# Mutating an antibody Fv against a bacterial polymerase nucleotidyl transferase domain-containing protein

Target, a bacterial polymerase nucleotidyl transferase domain-containing protein: MDWLTSEEIKAIGDFKKGVSHGLGENLKRLRLFGSKARGDYERESDLDVLVLVSERSYKIDRQITDVSADVMCEYLVRVSPFILTEEQYNMLKSLERRIIRDIEEEGVDL

Starting Fv, with each chain numbered sequentially: VH: QVQLQQSGAELVKPGASVKISCKASGYTFTGYFMNWVKQRPGKGLEWIGQIHPKNGETNYNGKFKGKATLTADKSSSTAYMQFSSLTSEDSAVYFCARDKTRYYGMFGYWGQGTTLTVSS VL: DIQMTQTTSSLSASLGDRVSISCRASQDIRYSLNWYQQKPDGTVKLLIHYAKVLDSGVPSRFSGSGFGTDYSLTITNLEQEDIATYFCQQDHGSPWTFGAGTKLEIK

In silico complex, binder last:
Amino acid sequence: MDWLTSEEIKAIGDFKKGVSHGLGENLKRLRLFGSKARGDYERESDLDVLVLVSERSYKIDRQITDVSADVMCEYLVRVSPFILTEEQYNMLKSLERRIIRDIEEEGVDL
Amino acid sequence: QVQLQQSGAELVKPGASVKISCKASGYTFTGYFMNWVKQRPGKGLEWIGQIHPKNGETNYNGKFKGKATLTADKSSSTAYMQFSSLTSEDSAVYFCARDKTRYYGMFGYWGQGTTLTVSS
Amino acid sequence: DIQMTQTTSSLSASLGDRVSISCRASQDIRYSLNWYQQKPDGTVKLLIHYAKVLDSGVPSRFSGSGFGTDYSLTITNLEQEDIATYFCQQDHGSPWTFGAGTKLEIK
């Protein structure tokens, strides 16, 4: 991931720490995917991050999006969380959805 | 300007207890984790644990759990580390260090260190 | 625990030189790698965080590189004030662990 800017690296790092601390054992996986994982510099794209959780609720979603908002405020870098439970992830995988292929084949665990 | 001022050197006997202080200034004390780090020659640096002064949340390196106790006093902006049952293995320089950001693990500001000597 | 290995315990170099200090993690730690400088008087300073991002006020002759398990700190145009011991440290998994340090001396 040598193509990421210093601000993007800080944003990913702080996002990981904020979500890891807030969710504890409920957090199962964090994985960068999409154009920033592939090194596509030509697009002004968000940092797309899979946030895989054991349980999902309004409170859990809010904790994740609050961290992405804090990161945006601090670094002017947009982190777009893609939040799934393990069950939802497996369902999308069984349906062979393109988004799961992008995550599995081109993503980078955080 | 962030400053962490640690208490002075300690010379103690084996089996004693000691309490080392770290007085913080130049920032909102309750906003950041305070960490403690041990330095012995030949053993390098070892993270002991951290405390968040706002709510008293602590996390310890398992090697120091039961040995070190971390506390914080919001009214004096002072963090403390207490050791009990001291041995010669506890002779070291001890640092307090504040995290750089509101998040963990990145020790952005360090105290001057406190030398602890445990000698019979 | 994640082990951090700095195989070189000391380096000797001349003013103006370029030096590199290596650090290896026992598992993939991504960008979760920090570098610290400890001056001979014992004072400690954060130099680099997230493997390659200079902390504010750190001279541009310092740089960091690496991702995964292998990292390096590079100092160009070595100056007298760079006499210090350099430590890597990971914040990927608790407990936060340090390398043993690399002492830099100038001839």

All structures and binding outcomes here are predictions, with no experimental measurements behind them.

## 1. Heavy E57D + light R30L + light K52L

In the starting design, heavy E57 hydrogen-bonded to target H21, light R30 to the backbone of target D109, and light K52 formed a salt bridge with target D2. With all three replaced, predicted binding was essentially unchanged. Those polar links disappeared, but light L30 packed against target V108 and L110, and heavy Y104 reached target S20. The new packing may have offset the losses.

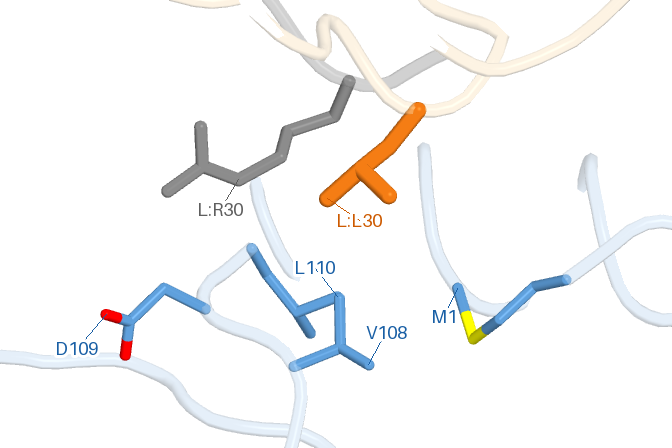
Light R30L near target M1, V108, D109 and L110, with the old side chain gray, the new one orange and the target blue. These views use one predicted model apiece and draw its polar contacts as dashes; a bond that most other predictions lack is treated as absent in the text.

## 2. Heavy Y103S + heavy Y104W + light Y31W

Heavy Y103 lay against target D14, K17 and G18, heavy Y104 against target K17 and H21, and light Y31 against target M1 and I9. Predicted affinity fell sharply when these tyrosines were exchanged. No reliable pose emerged, though serine would plausibly leave a gap and the tryptophans could crowd their sites.

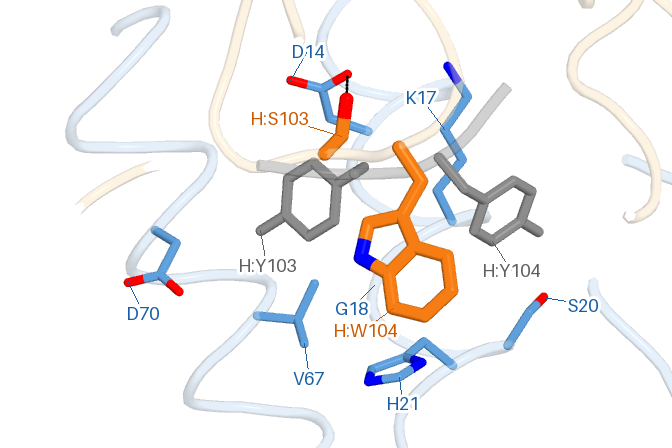
Heavy Y103S + Y104W near target D14, K17, G18 and H21.

## 3. Heavy F33L + light K52I

Heavy F33 only grazed target H21, while light K52 paired with target D2 and rested on I9. The mutant badly underperformed in silico. Light I52 kept only the I9 contact, and heavy E57 released target H21. Mutant 1 had tolerated similar losses, so the contacts did not explain the drop.

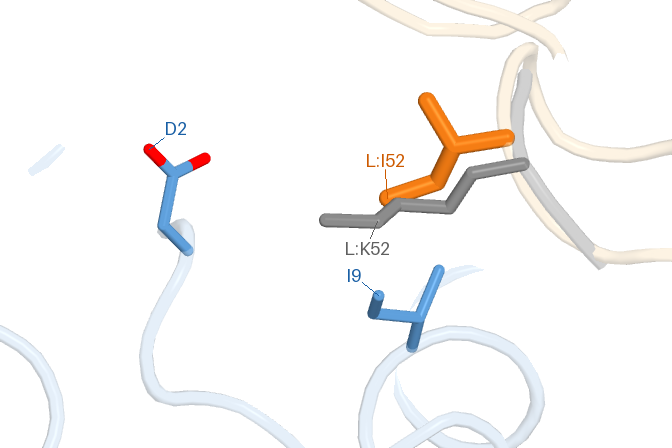
Light K52I beside target D2 and I9.

## 4. Heavy Y104R + heavy M106D

Heavy Y104 held target K17 through packing and a backbone hydrogen bond, whereas heavy M106 scarcely reached it. Introducing the two charges was expected to reduce affinity greatly. The complex could not be placed with confidence. Arginine may have been unwelcome beside the target's lysine, or aspartate may have disturbed CDR-H3.

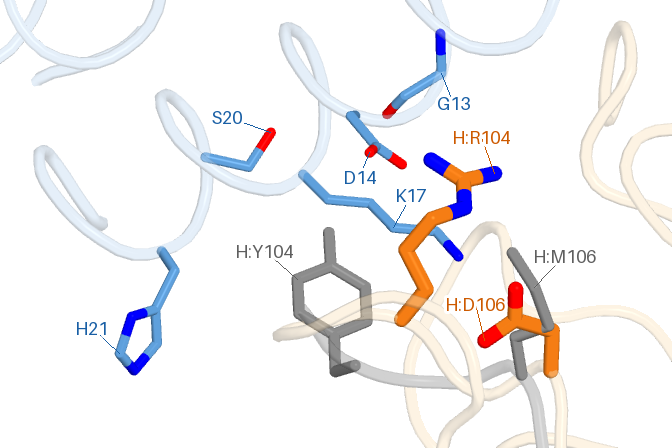
Heavy Y104R + M106D, overlaid on the parent's pose, near target D14, K17 and H21.

## 5. Heavy M106R + light R30L

Heavy M106 sat at the edge of target K17, and light R30 contacted target D109. Predicted binding was much reduced, with no dependable pose. Because light R30L had been tolerated in mutant 1, suspicion fell on heavy M106R, which might repel K17 or distort its own loop.

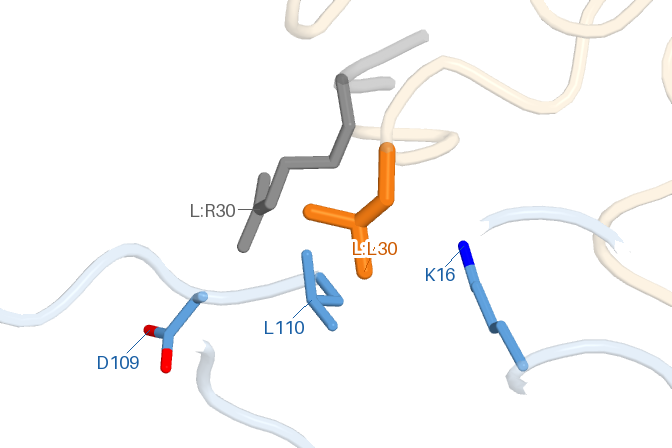
Light R30L near target K16, D109 and L110.

## 6. Light S32D + light K52R

Light S32 made only glancing contact with target K16, and light K52 engaged target D2 and I9. Predicted affinity rose, and this mutant became the parent sequence. Light D32 formed a salt bridge with K16, although light H92 lost its hydrogen bond there, and light R52 preserved both of the lysine's contacts. The added charge pair was a plausible cause, but neither mutation was tested alone.

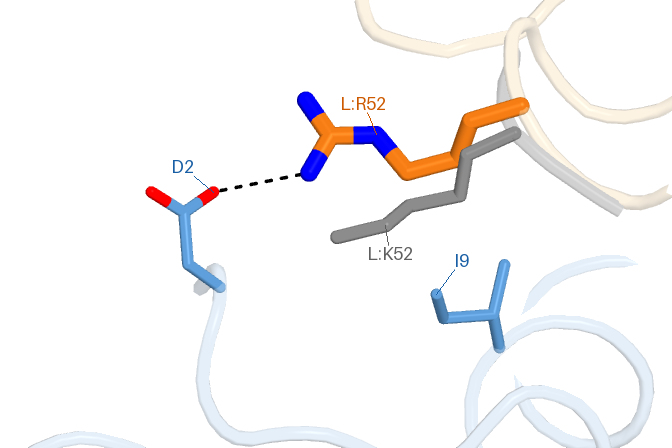
Light K52R beside target D2 and I9.

## 7. Heavy Y103R + heavy G105D

Heavy Y103 covered target D14, K17 and G18, and heavy G105 just brushed K17. This pair fell far short of the parent sequence in silico and yielded no trustworthy pose. Arginine may have replaced the flat ring poorly, or the loop may have needed glycine's flexibility.

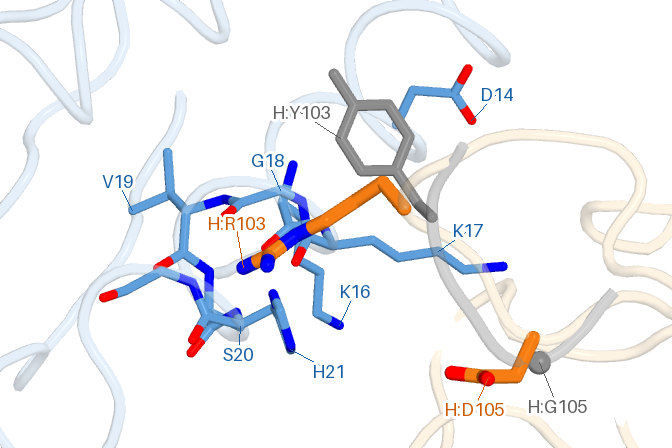
Heavy Y103R + G105D, overlaid on the parent's pose, near target D14, K17, G18 and H21.

## 8. Heavy Y103L + heavy Y104W

Together, these CDR-H3 tyrosines spanned the target helix from D14 to H21. Substituting leucine and tryptophan lowered predicted affinity steeply. Again the pose was unresolved, suggesting that hydrophobic bulk alone could not stand in for the pair.

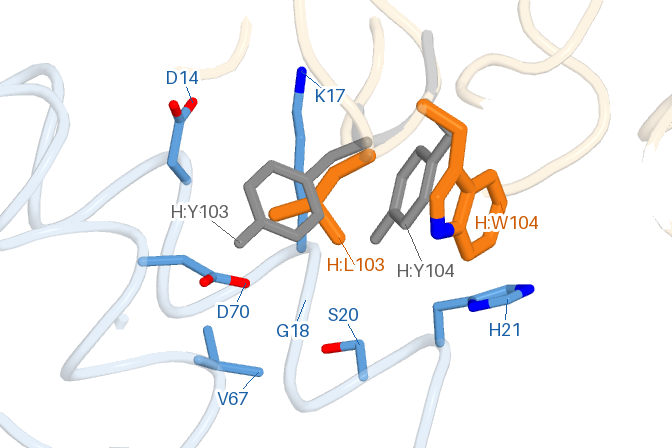
Heavy Y103L + Y104W, overlaid on the parent's pose, near target D14, K17, G18 and H21.

## 9. Heavy Y103L + light D91E

Heavy Y103 packed over target G18 and its neighbors, while light D91 formed a salt bridge with target K17. Predicted binding was severely reduced. Light E91 kept the bridge and heavy L103 still touched target D14 and K17, but the G18 contact and the bond from heavy E57 to target H21 were gone. Glycine leaves a shallow patch on a helix, which a ring probably covered better than leucine.

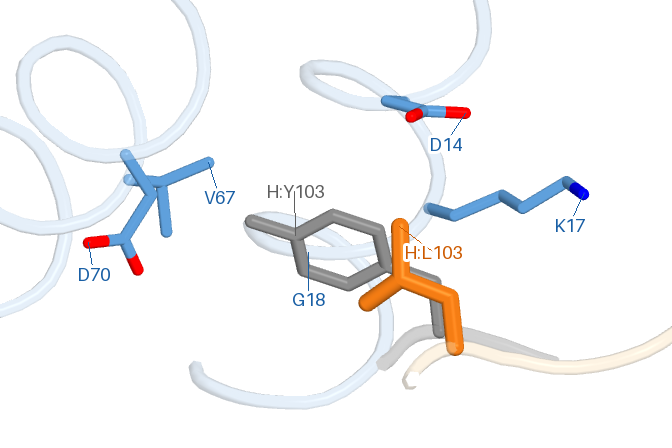
Heavy Y103L near target D14, K17, G18, V67 and D70.

## 10. Heavy Y104S + light D91F

Both original residues engaged target K17, heavy Y104 by packing and a backbone bond and light D91 by charge. The mutant underperformed in silico. Heavy S104 all but left the interface, while light F91 packed on K17 and light D32 formed a salt bridge to it. These gains apparently did not make up for the lost tyrosine packing and target H21 contacts.

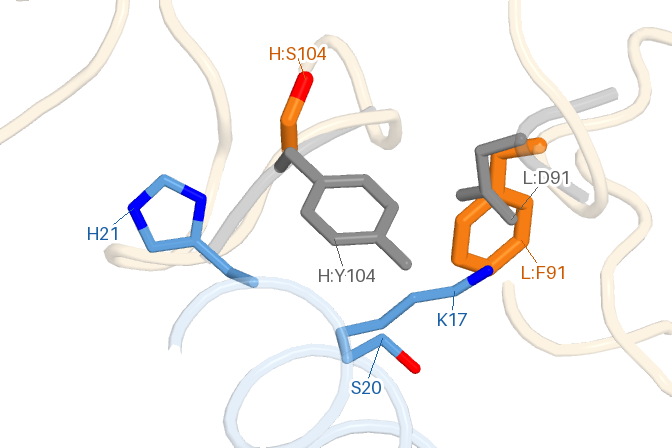
Heavy Y104S + light D91F near target K17, S20 and H21.

## 11. Light Y31F + light D91G

In the parent sequence, light Y31 packed only on target M1, and light D91 paired with target K17. These mutations were expected to enhance affinity, and both were carried forward. Light F31 contacted target M1, I9, I12 and G13, perhaps because losing the hydroxyl let it settle into this nonpolar patch. Light G91 bonded to K17 through its backbone, and light D32 now paired with K17 instead of K16, which may have made the aspartate at 91 dispensable.

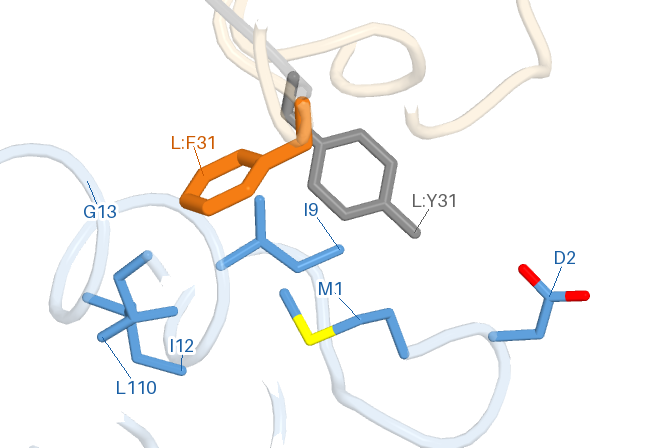
Light Y31F among target M1, I9, I12 and G13.

## 12. Heavy Y104D + light Y50M

Heavy Y104 lay on target K17 and H21. Light Y50 packed along target I9, K10, G13 and K17 and hydrogen-bonded to G13 and D14. Without these rings, predicted affinity fell a long way. Heavy D104 retained only a backbone bond to K17, and light M50 touched only I9 and G13. Losing so much packing and hydrogen bonding together was the likely cause.

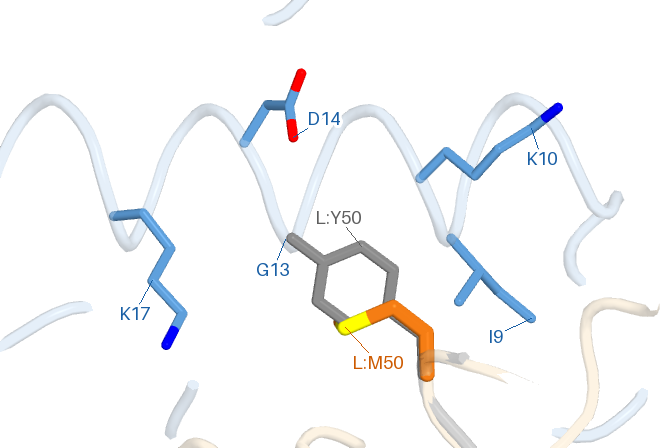
Light Y50M near target I9, K10, G13, D14 and K17.

## 13. Heavy Y104V + light F31Y + light V53I

Heavy Y104 contacted target K17 and H21, light F31 occupied the patch around target I12, and light V53 rested on target S6, I9 and K10. Predicted binding was reduced. Light I53 kept the same partners, but heavy V104 lost the ring's packing, and light Y31 traded packing on I12 and G13 for hydrogen bonds to the target backbone. Either loss could have been responsible.

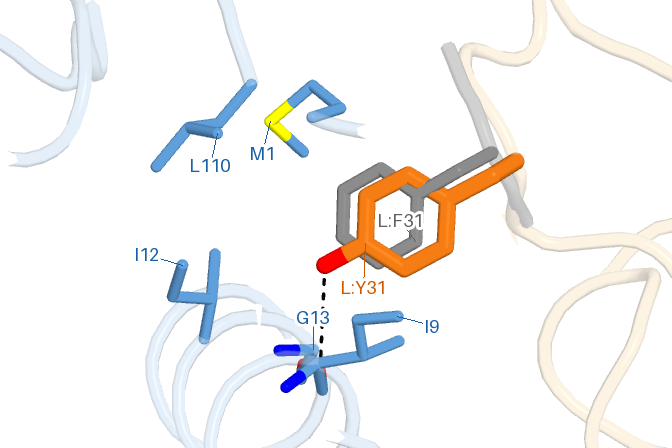
Light F31Y among target M1, I9, I12 and G13.

## 14. Heavy T101M + heavy Y104Q

Heavy T101 skimmed target D14 and Y75, while heavy Y104 packed on target K17 and H21. The pair was expected to reduce affinity. Heavy M101 remained peripheral, and heavy Q104 hydrogen-bonded to H21 as heavy E57 let go of it. That bond seemed a poor substitute for aromatic packing.

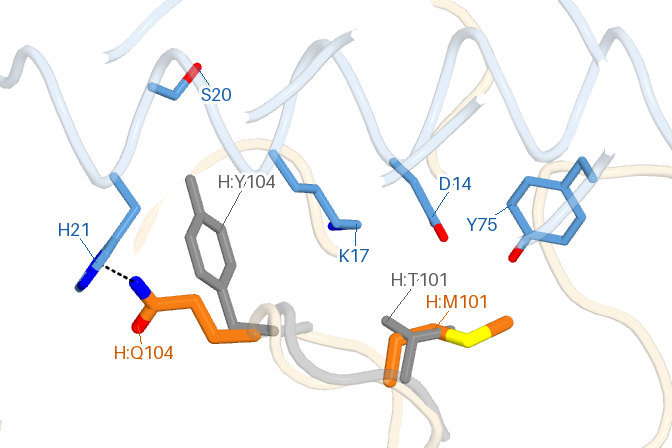
Heavy T101M + Y104Q near target D14, K17, H21 and Y75.

## 15. Light R30V + light H92E + light W96F

Light R30 packed on target D109 and L110 and bonded to their backbones, light H92 hydrogen-bonded to target K16, and light W96 had no persistent target partner. The mutant outperformed the parent sequence in silico and replaced it. Light E92 formed a salt bridge with K16, light V30 kept the L110 packing, and light F96 stayed clear of the target. Adding an acid and removing an arginine near K16 probably improved the charge match, though the contributions were not separated.

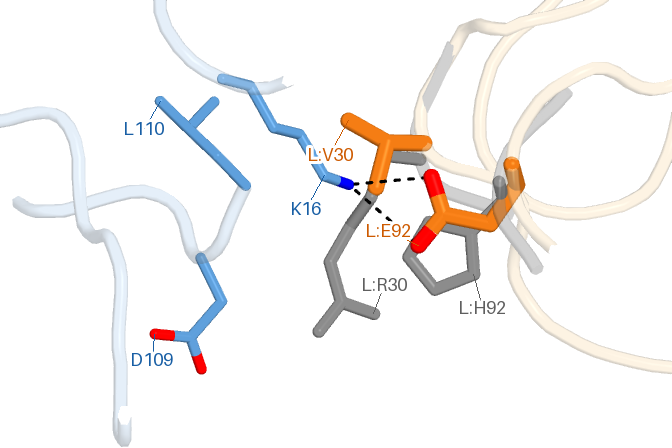
Light R30V + H92E near target K16, D109 and L110.

## 16. Heavy R102K + heavy Y104Q + light Y50E

Heavy R102 formed a salt bridge with target D70, heavy Y104 packed on target K17, and light Y50 lay along the target helix, bonding to G13 and D14. Predicted affinity fell. Heavy K102 preserved the bridge, but heavy Q104 lost the packing, and light E50 kept only its packing on target I9 while bringing a negative charge close to D14. Repulsion probably compounded the loss of both rings.

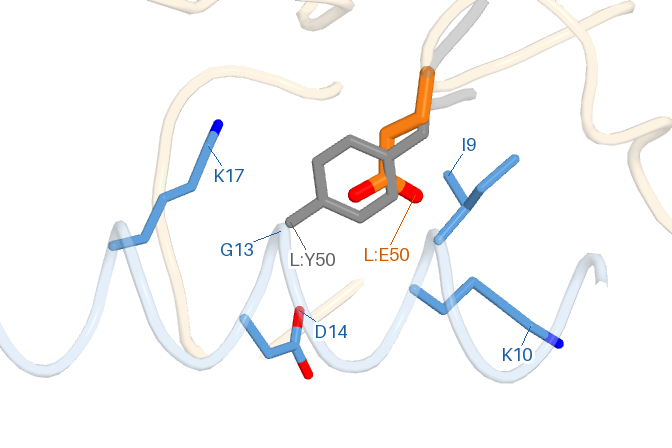
Light Y50E near target I9, K10, G13, D14 and K17.

## What the predictions favored

Mutant 15 was the best design overall, with a confidently modelled interface and far better predicted binding than the start. It carried light R30V + Y31F + S32D + K52R + D91G + H92E + W96F and an unchanged heavy chain.

Final sequence: VH: QVQLQQSGAELVKPGASVKISCKASGYTFTGYFMNWVKQRPGKGLEWIGQIHPKNGETNYNGKFKGKATLTADKSSSTAYMQFSSLTSEDSAVYFCARDKTRYYGMFGYWGQGTTLTVSS VL: DIQMTQTTSSLSASLGDRVSISCRASQDIVFDLNWYQQKPDGTVKLLIHYARVLDSGVPSRFSGSGFGTDYSLTITNLEQEDIATYFCQQGEGSPFTFGAGTKLEIK

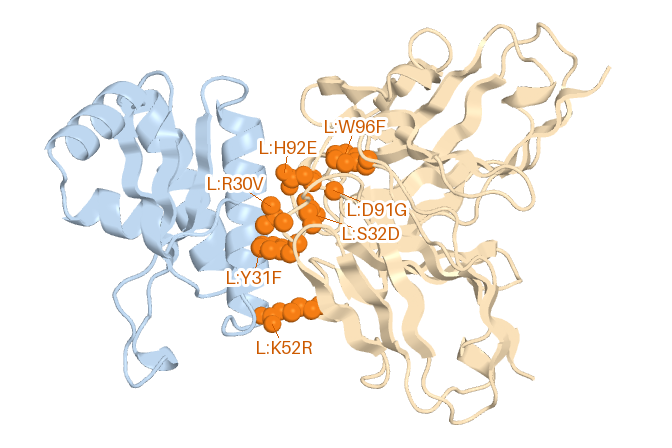
The final complex, with the target pale blue, the binder pale orange and the side chains that differ from the start shown as orange spheres.

The predictions favored aromatic rings along the target helix from I9 to H21: tyrosines at heavy 103, heavy 104 and light 50, and phenylalanine at light 31 against target M1, I9, I12 and G13. Around this core they favored complementary charges, with acids at light 32 and 92 for target K17 and K16, and a basic residue at heavy 102 for target D70. Arginine at light 52 bonded to the target's N-terminal backbone, heavy E57 bonded to target H21, and valines at light 30 and 53 supplied peripheral packing.

The main thing to avoid was replacing those three tyrosines, since every such mutant lost predicted affinity, although always alongside other mutations. Charged residues at heavy 105 or 106, and an acid at light 50 facing target D14, also appeared only in mutants predicted to bind less well.